Student: The target is the S23 ribosomal protein from the Parcubacteria group: MAYFHQDLTQAKWNALPKDKQILNVASELLRARNSLAHGYDDNFHNSMDRALELIDLSLNDRQQWLGGSLKELLRFREYLAGFYQARKPADDFSKLIENFLLFHPQSSLVRL

The starting minibinder is: SLDALLQYLRGQINAIKKVIELSKEDDEFSDFRRFKKKELIENMKEAIEILKEVLKDMDKGSDEYKEAKSVYDEAKKALKALKENVKKNQ

Computed backbone of the complex, before any changes:
Amino acid sequence: MAYFHQDLTQAKWNALPKDKQILNVASELLRARNSLAHGYDDNFHNSMDRALELIDLSLNDRQQWLGGSLKELLRFREYLAGFYQARKPADDFSKLIENFLLFHPQSSLVRL
Amino acid sequence: SLDALLQYLRGQINAIKKVIELSKEDDEFSDFRRFKKKELIENMKEAIEILKEVLKDMDKGSDEYKEAKSVYDEAKKALKALKENVKKNQ
């Protein structure tokens, strides 16, 4: 059953270190970029929905996301919401991902 | 461990190079990058000091010392470049 619809889903997410949370969000963003590049609109929206859900879980992880880090994650949520409104060209989605990965400096060594 | 510290520093060096490259143009991420640059500077200062102390205790003729010293020098160079980038983009 969908255990991500409960408060227990938040607890499982919070148990992941911040770097793992970031990598999970990045994975959905990369899937969304691939879907956007191939014109797979349903898959793009599904991956974006997943990414936004994971970001919202991180925003509720108040022990790991504090102060400036929390403020910047909220800003990224706003950027992602803009892509739902088609505010940004497709080329800017790659820039969004590259900037998001700055939350996890070690990710710059990994090709997802 | 020394290997873990070196891997961490290599990641930070690459992130510094990336954030400098991304900062060549102003865009909607400029404020976020400014936040990340400050964080990278603080983290690099701390890691460089740790590696500096590790280097004092190593056999300077060893292959391990040569590798660690190379990362240390590259980390100091990257930190300097990032500080210069922050000054230019204020």
């Amino acid at each position: 059953m969908a255990y991500f619809h409960q408060d227990l889903t938040q607890a499982k997410w919070n148990a992941l270190p911040k770097d793992k949370q970031i990598l999970n969000v990045a994975s959905e963003l990369l899937r969304a970029r691939n879907s956007l590049a191939h014109g797979y609109d349903d898959n793009f929206h599904n991956s974006m929905d997943r990414a936004l859900e994971l970001i919202d879980l991180s925003l509720n992880d108040r022990q790991q996301w504090l102060g400036g880090s929390l403020k910047e994650l909220l800003r990224f949520r706003e950027y992602l919401a803009g892509f739902y409104q088609a505010r940004k060209p497709a080329d800017d989605f790659s820039k969004l991902i590259e900037n998001f990965l700055l939350f996890h400096p070690q990710s710059s060594l990994v090709r997802l | 461990s020394l290997d873990a510290l070196l891997q961490y520093l290599r990641g930070q060096i690459n992130a510094i190079k990336k954030v400098i490259e991304l900062s060549k143009e102003d865009d909607e991420f400029s404020d976020f990058r400014r936040f990340k640059k400050k964080e990278l500077i603080e983290n690099m200062k701390e890691a460089i000091e740790i590696l500096k102390e590790v280097l004092k205790d190593m056999d300077k003729g060893s292959d391990e010392y040569k590798e660690a010293k190379s990362v240390y020098d590259e980390a100091k160079k990257a930190l300097k470049a990032l500080k210069e980038n922050v000054k230019k983009n204020q």

Tutor: Every structure and binding verdict here is a prediction from modelling, not a measurement.

Student: Binder L40, in helix 2, only grazes target P105. Is L40F a gain-of-affinity substitution?

Tutor: Yes, predicted affinity improves, and this candidate becomes the baseline. F40 rests against target L102 and P105, so the larger ring probably covers nonpolar surface that leucine hardly reaches.

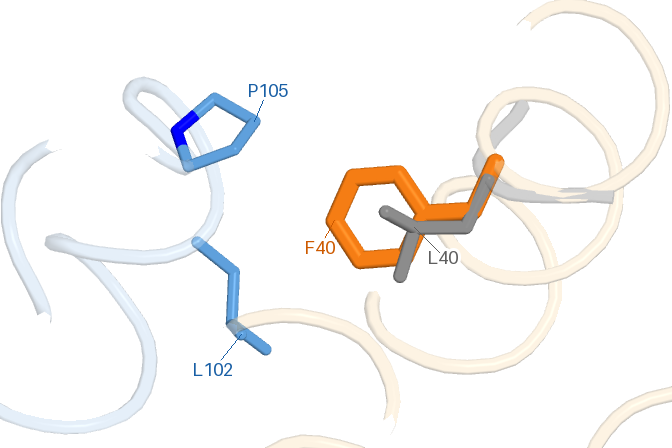
L40F beside target L102 and P105, with the old side chain gray, the new one orange and target residues blue. These views use one predicted model apiece and draw its polar contacts as dashes; the discussion ignores those that don't recur across predictions.

Student: Binder Q7, in helix 1, brushes target Q106. Does Q7H strengthen binding?

Tutor: No, predicted binding stays about the same, so Q7 stays. Histidine makes the same glancing contact, apparently adding little.

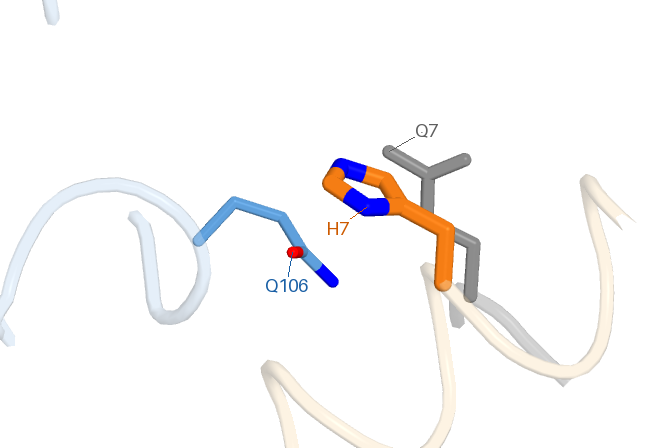
Q7H beside target Q106.

Student: Binder F40 covers target L102 and P105. Is F40Q something I'd regret ordering?

Tutor: Probably; predicted binding gets far worse. Glutamine finds no lasting contact, and binder Y8 loses its backbone hydrogen bond to target Q106, although binder L22 now reaches target L102. A polar amide seems a poor match for this nonpolar patch.

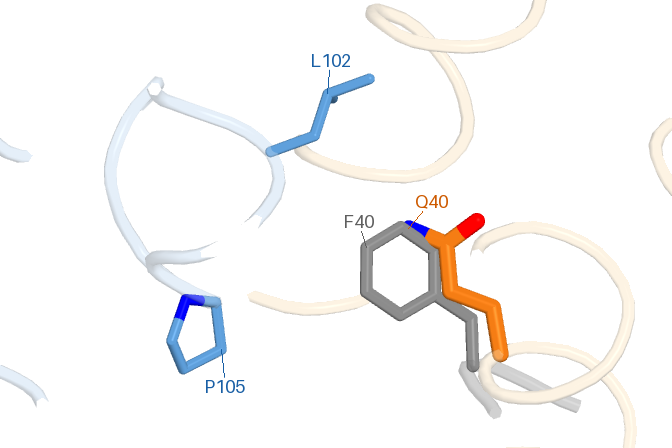
F40Q beside target L102 and P105.

Student: In helix 1, G11 skims target P105, Q106 and S108, while binder A15 sits against that proline. Is G11W with A15D likely to gain or lose affinity?

Tutor: It is predicted to lose affinity, despite new contacts. W11 lies against target Q106, S107, L109 and V110, and binder D15 hydrogen-bonds to target Q106 and S107. However, binder Q12 leaves target P105, and binder K18 loses its salt bridge to target E98. Accommodating the pair may cost more than it returns.

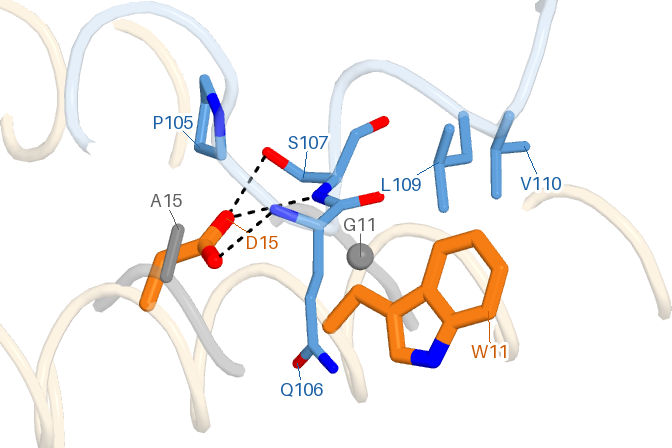
G11W and A15D with target P105, Q106, S107, L109 and V110.

Student: Binder V19 touches target L102, and binder D31 forms a salt bridge with target R75. Do V19N and D31G together raise affinity?

Tutor: No, predicted affinity falls sharply, and no reliable bound arrangement emerges. One substitution makes a nonpolar contact polar and the other removes a charge, so either could be responsible.

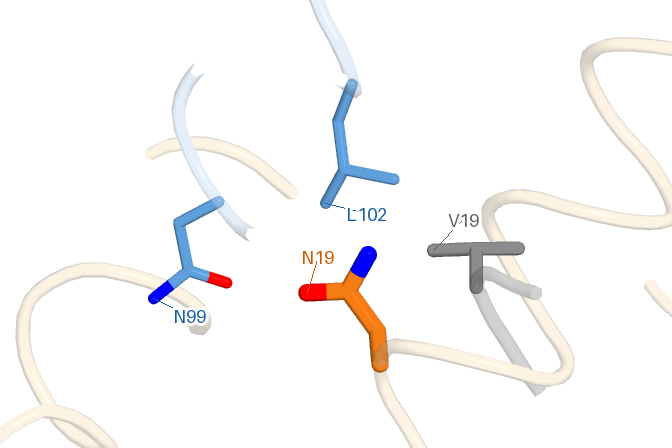
V19N with target N99 and L102.

Student: Does Q7L with D31G strengthen binding? The old residues graze target Q106 and pair with target R75, respectively.

Tutor: No, modelled binding gets much weaker, and the binder's placement is uncertain. D31G is shared with the previous candidate, which casts suspicion on it without isolating it.

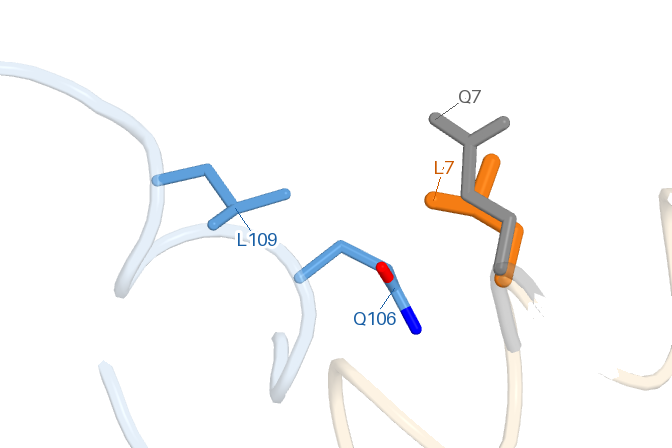
Q7L overlaid on the baseline pose, with target Q106 and L109.

Student: Binder K18 pairs with target E98, and F29, in the binder's loop, nestles among target F76, Y79, K95, L96 and N99. Would I regret ordering K18V with F29L?

Tutor: Probably; predicted binding gets far worse, with no trustworthy pose to inspect. The missing charge, the smaller loop side chain, or both could matter.

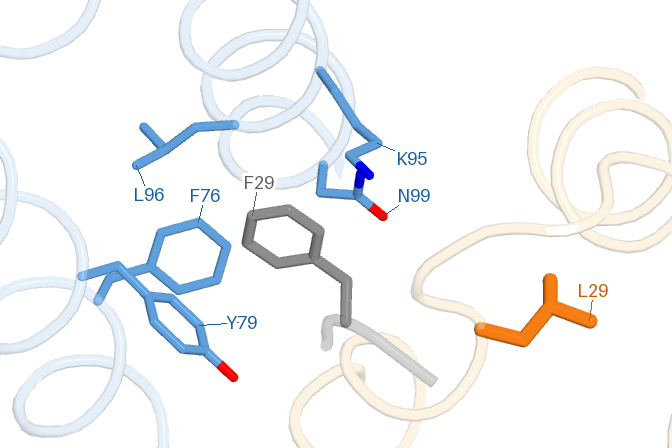
F29L overlaid on the baseline pose, with target F76, Y79, K95, L96 and N99.

Student: F35, in binder helix 2, lies across target G68, S69 and E72. Assess whether F35Y is likely to gain or lose affinity.

Tutor: Likely neither; predicted affinity holds, and the baseline keeps F35. Tyrosine retains those contacts and hydrogen-bonds to the backbone of target S69, perhaps only repaying the cost of taking its hydroxyl out of water.

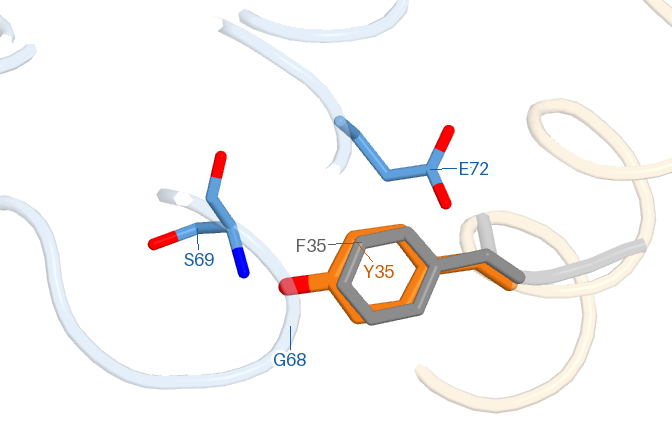
F35Y with target G68, S69 and E72.

Student: Binder V19 meets target L102, and binder F32 sits among target E72, F76, N99, L102 and F103. Is V19Y with F32K a gain-of-affinity pair?

Tutor: No, it greatly reduces predicted affinity and leaves the pose unresolved. Lysine would bring a charge into a largely nonpolar site, and tyrosine may crowd its neighbours, but their effects cannot be separated.

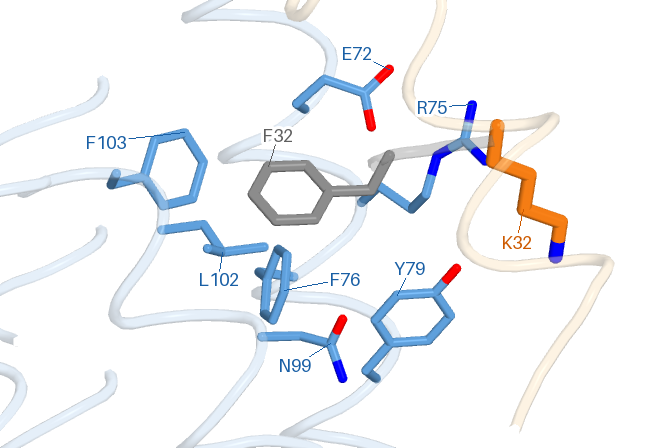
F32K overlaid on the baseline pose, with target residues including E72, F76, N99, L102 and F103.

Student: Does D31G alone, replacing the partner of target R75, strengthen binding?

Tutor: No, computed binding gets far weaker, with no dependable pose. Glycine removes the salt bridge and may also loosen helix 2. This substitution could by itself account for both earlier losses that include it.

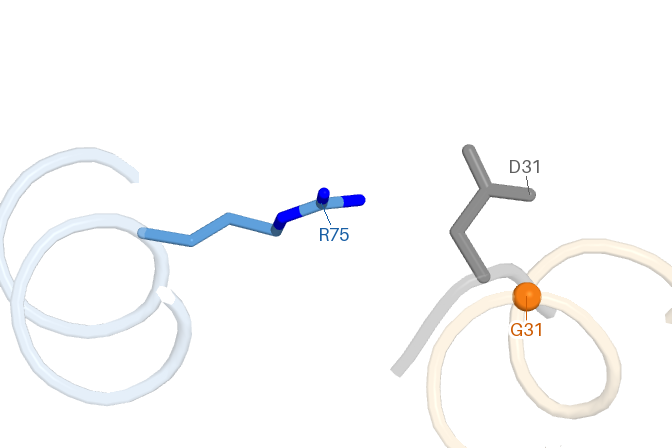
D31G overlaid on the baseline pose, with target R75.

Student: Binder F29 contacts the patch around target F76 and Y79, and K36, in binder helix 2, leans on target L102. Would I regret ordering F29L with K36I?

Tutor: No, predicted binding improves, and both enter the baseline. I36 touches target L102 and F103. Binder L29 keeps target F76, Y79 and N99 but gives up K95 and L96, and a few neighbouring contacts disappear, including the salt bridge from binder D27 to target K95. Isoleucine plausibly suits the nonpolar patch better than lysine, though neither substitution is tested alone.

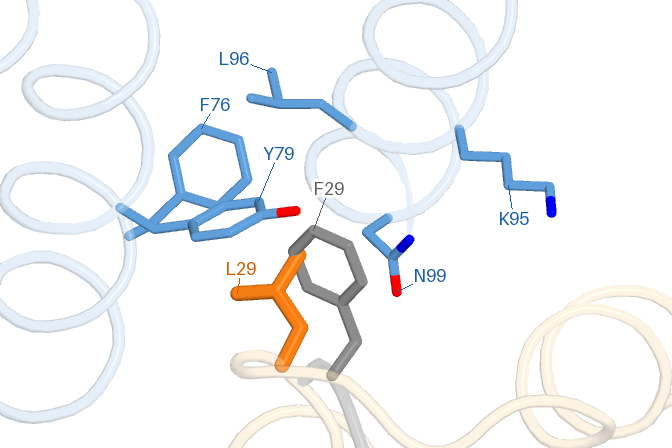
F29L with target F76, Y79, K95, L96 and N99.

Student: Binder Q7 now skims target Q106 and L109, while binder K18 lies against target E98 in a salt bridge. Assess Q7W with K18P.

Tutor: It is expected to lose much of its affinity, and no clear pose emerges. Proline removes the charge pair and probably disrupts helix 1, although tryptophan may contribute.

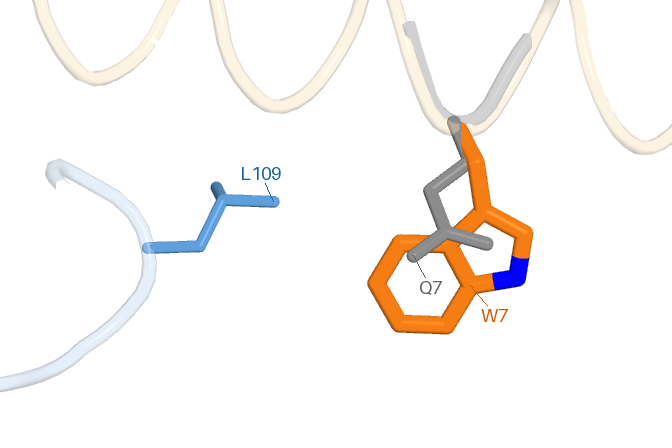
Q7W overlaid on the baseline pose, with target L109.

Student: Binder L22 rests on target E98 and N99, while E25, in the binder's loop, has no regular partner. Does L22N with E25N bring a gain in affinity?

Tutor: No, predicted affinity drops steeply, and the binder has no convincing placement. Losing leucine's packing is a plausible cause, but the loop change cannot be excluded.

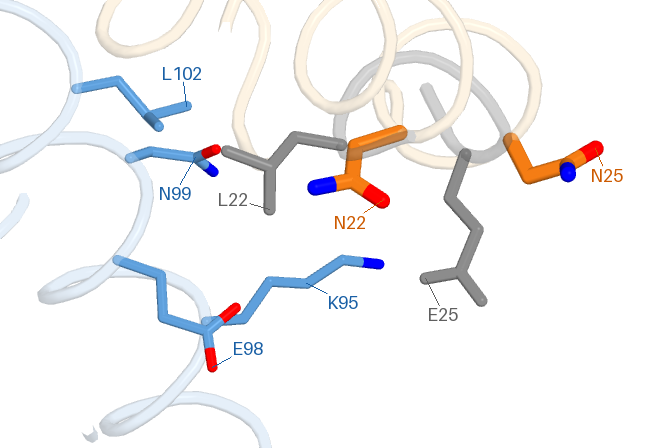
L22N and E25N with target K95, E98, N99 and L102.

Student: Binder R10 brushes target L109, and binder G11 makes a backbone hydrogen bond to target S108. Do R10V and G11K strengthen binding?

Tutor: No, modelled binding gets much weaker. Neither new residue holds a contact, and the bond from binder Y8 to target Q106 disappears. Both candidates that enlarge position 11 fare worse, hinting that glycine allows a close approach, though each carries another substitution.

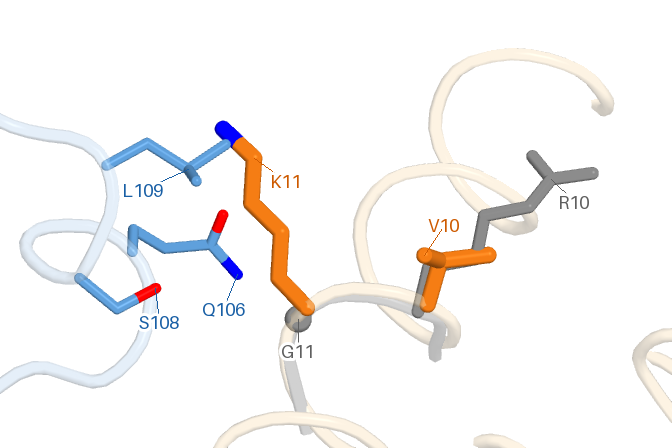
R10V and G11K with target Q106, S108 and L109.

Student: Binder F32 touches target E72, N99, L102 and F103, and binder F35 covers target G68, S69 and E72. Is F32M with F35I an order I'd regret?

Tutor: Probably; predicted binding gets worse. M32 trades target L102 for F76, and binder I35 keeps only target E72, which also ends up near the like charge of binder E39. Flat rings may cover this surface better.

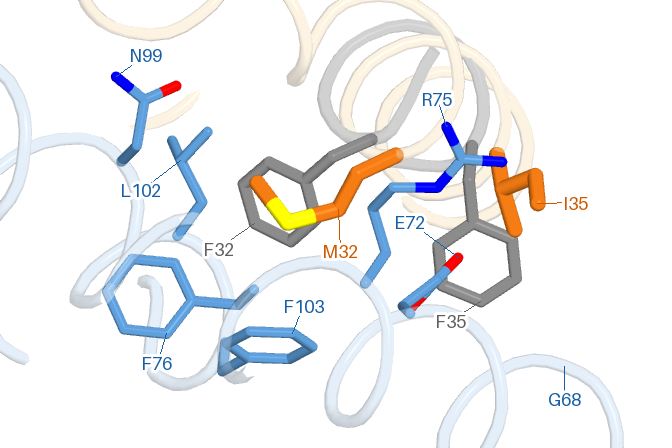
F32M and F35I with target residues including G68, E72, F76, L102 and F103.

Student: Binder V19 sits against target L102. Is V19N alone likely to gain or lose affinity?

Tutor: It is predicted to lose a great deal. Asparagine still touches target L102, and binder R33 now does too, so contacts alone don't explain the drop. Burying a polar amide against leucine is probably costly.

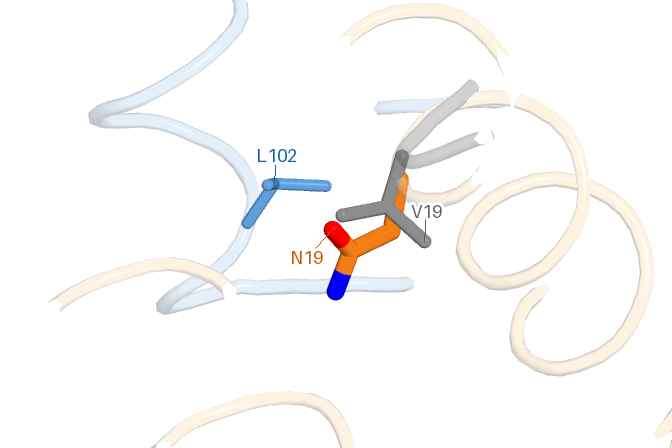
V19N beside target L102.

Student: Binder Q12 rests on target P105, and binder F35 on target G68, S69 and E72. Is Q12H with F35Y a gain-of-affinity combination?

Tutor: Yes, predicted affinity improves, and both join the baseline. Both keep the old contacts, and tyrosine again bonds to the backbone of target S69. Since F35Y alone is neutral on an earlier baseline, histidine or the combination may be responsible, but the contacts don't show how.

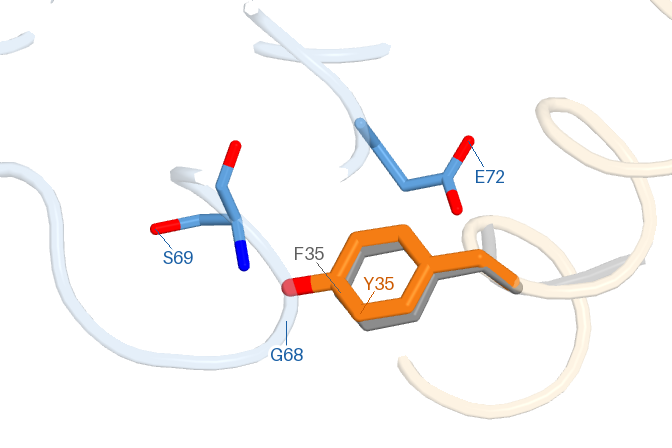
F35Y with target G68, S69 and E72.

Student: E49 and V54, in binder helix 2, make no sustained contact with the target. Do E49K and V54E strengthen binding?

Tutor: No, predicted binding stays about the same, and neither is kept. The new side chains also stay off the target, which probably explains it.

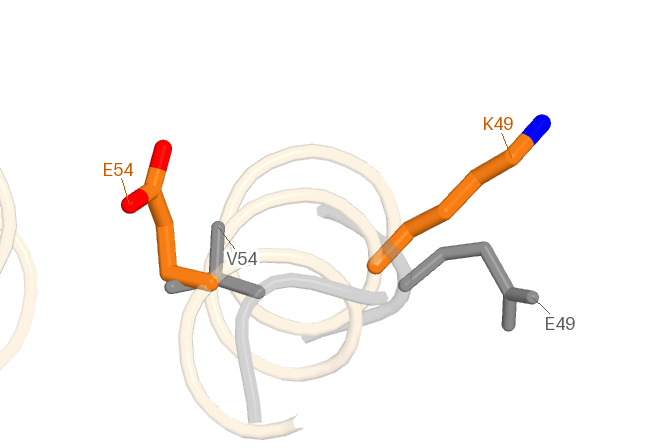
E49K and V54E, with no target residue close enough to draw.

Student: Binder R10 just reaches target L109. Would I regret ordering R10K?

Tutor: Not really; predicted binding is essentially unchanged, and the baseline stands. Lysine has no steady partner, suggesting that the arginine's contact matters little. A salt bridge appears between binder E25 and target K95 without evident benefit.

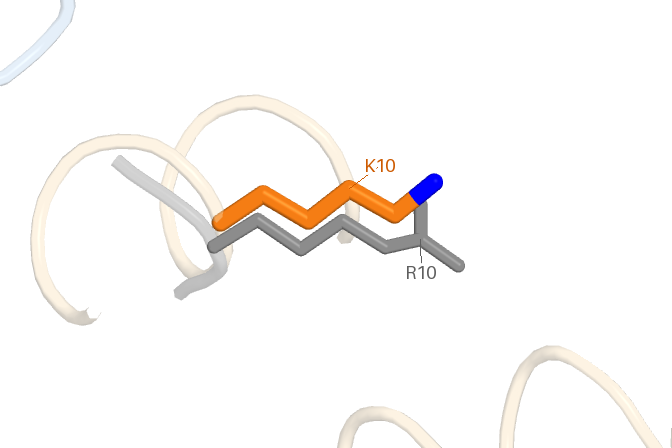
R10K, with no target residue close enough to draw.

Student: Which candidate is best overall?

Tutor: The one carrying Q12H, F29L, F35Y, K36I and L40F. It is predicted to bind far better than the start, with a confidently modelled interface: SLDALLQYLRGHINAIKKVIELSKEDDELSDFRRYIKKEFIENMKEAIEILKEVLKDMDKGSDEYKEAKSVYDEAKKALKALKENVKKNQ

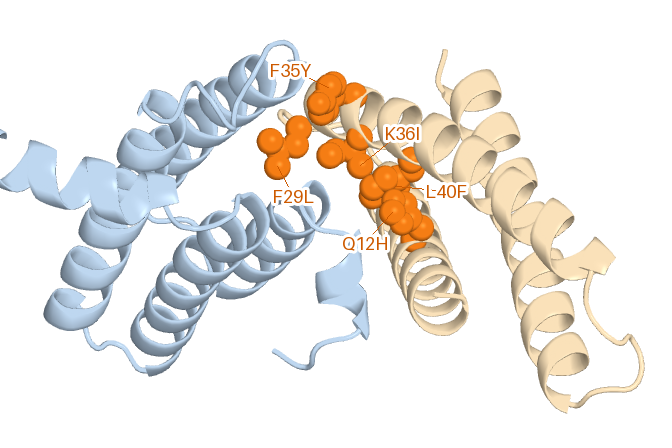
The final complex, with the target pale blue, the binder pale orange and side chains that differ from the start as orange spheres.

Student: What does this target want from a binder?

Tutor: The predictions favor nonpolar cover over target L102, F103 and P105, supplied by binder V19, F32, I36 and F40, with H12 and A15 also against the proline. The clearest evidence is at binder position 40, where phenylalanine beats leucine and glutamine, and at 19, where valine far outdoes asparagine. They also favor an aspartate at binder position 31, facing target R75.

Paired substitutions give more tentative support to binder G11 for a close approach, binder K18 and L22 beside target E98, a hydrophobic residue at 29 against target F76 and Y79, and an aromatic ring at 35 over target G68 and S69. The predictions argue against polar residues on the nonpolar patch, glycine at 31 and probably proline within helix 1. Extra contacts or hydrogen bonds alone do not guarantee better predicted binding.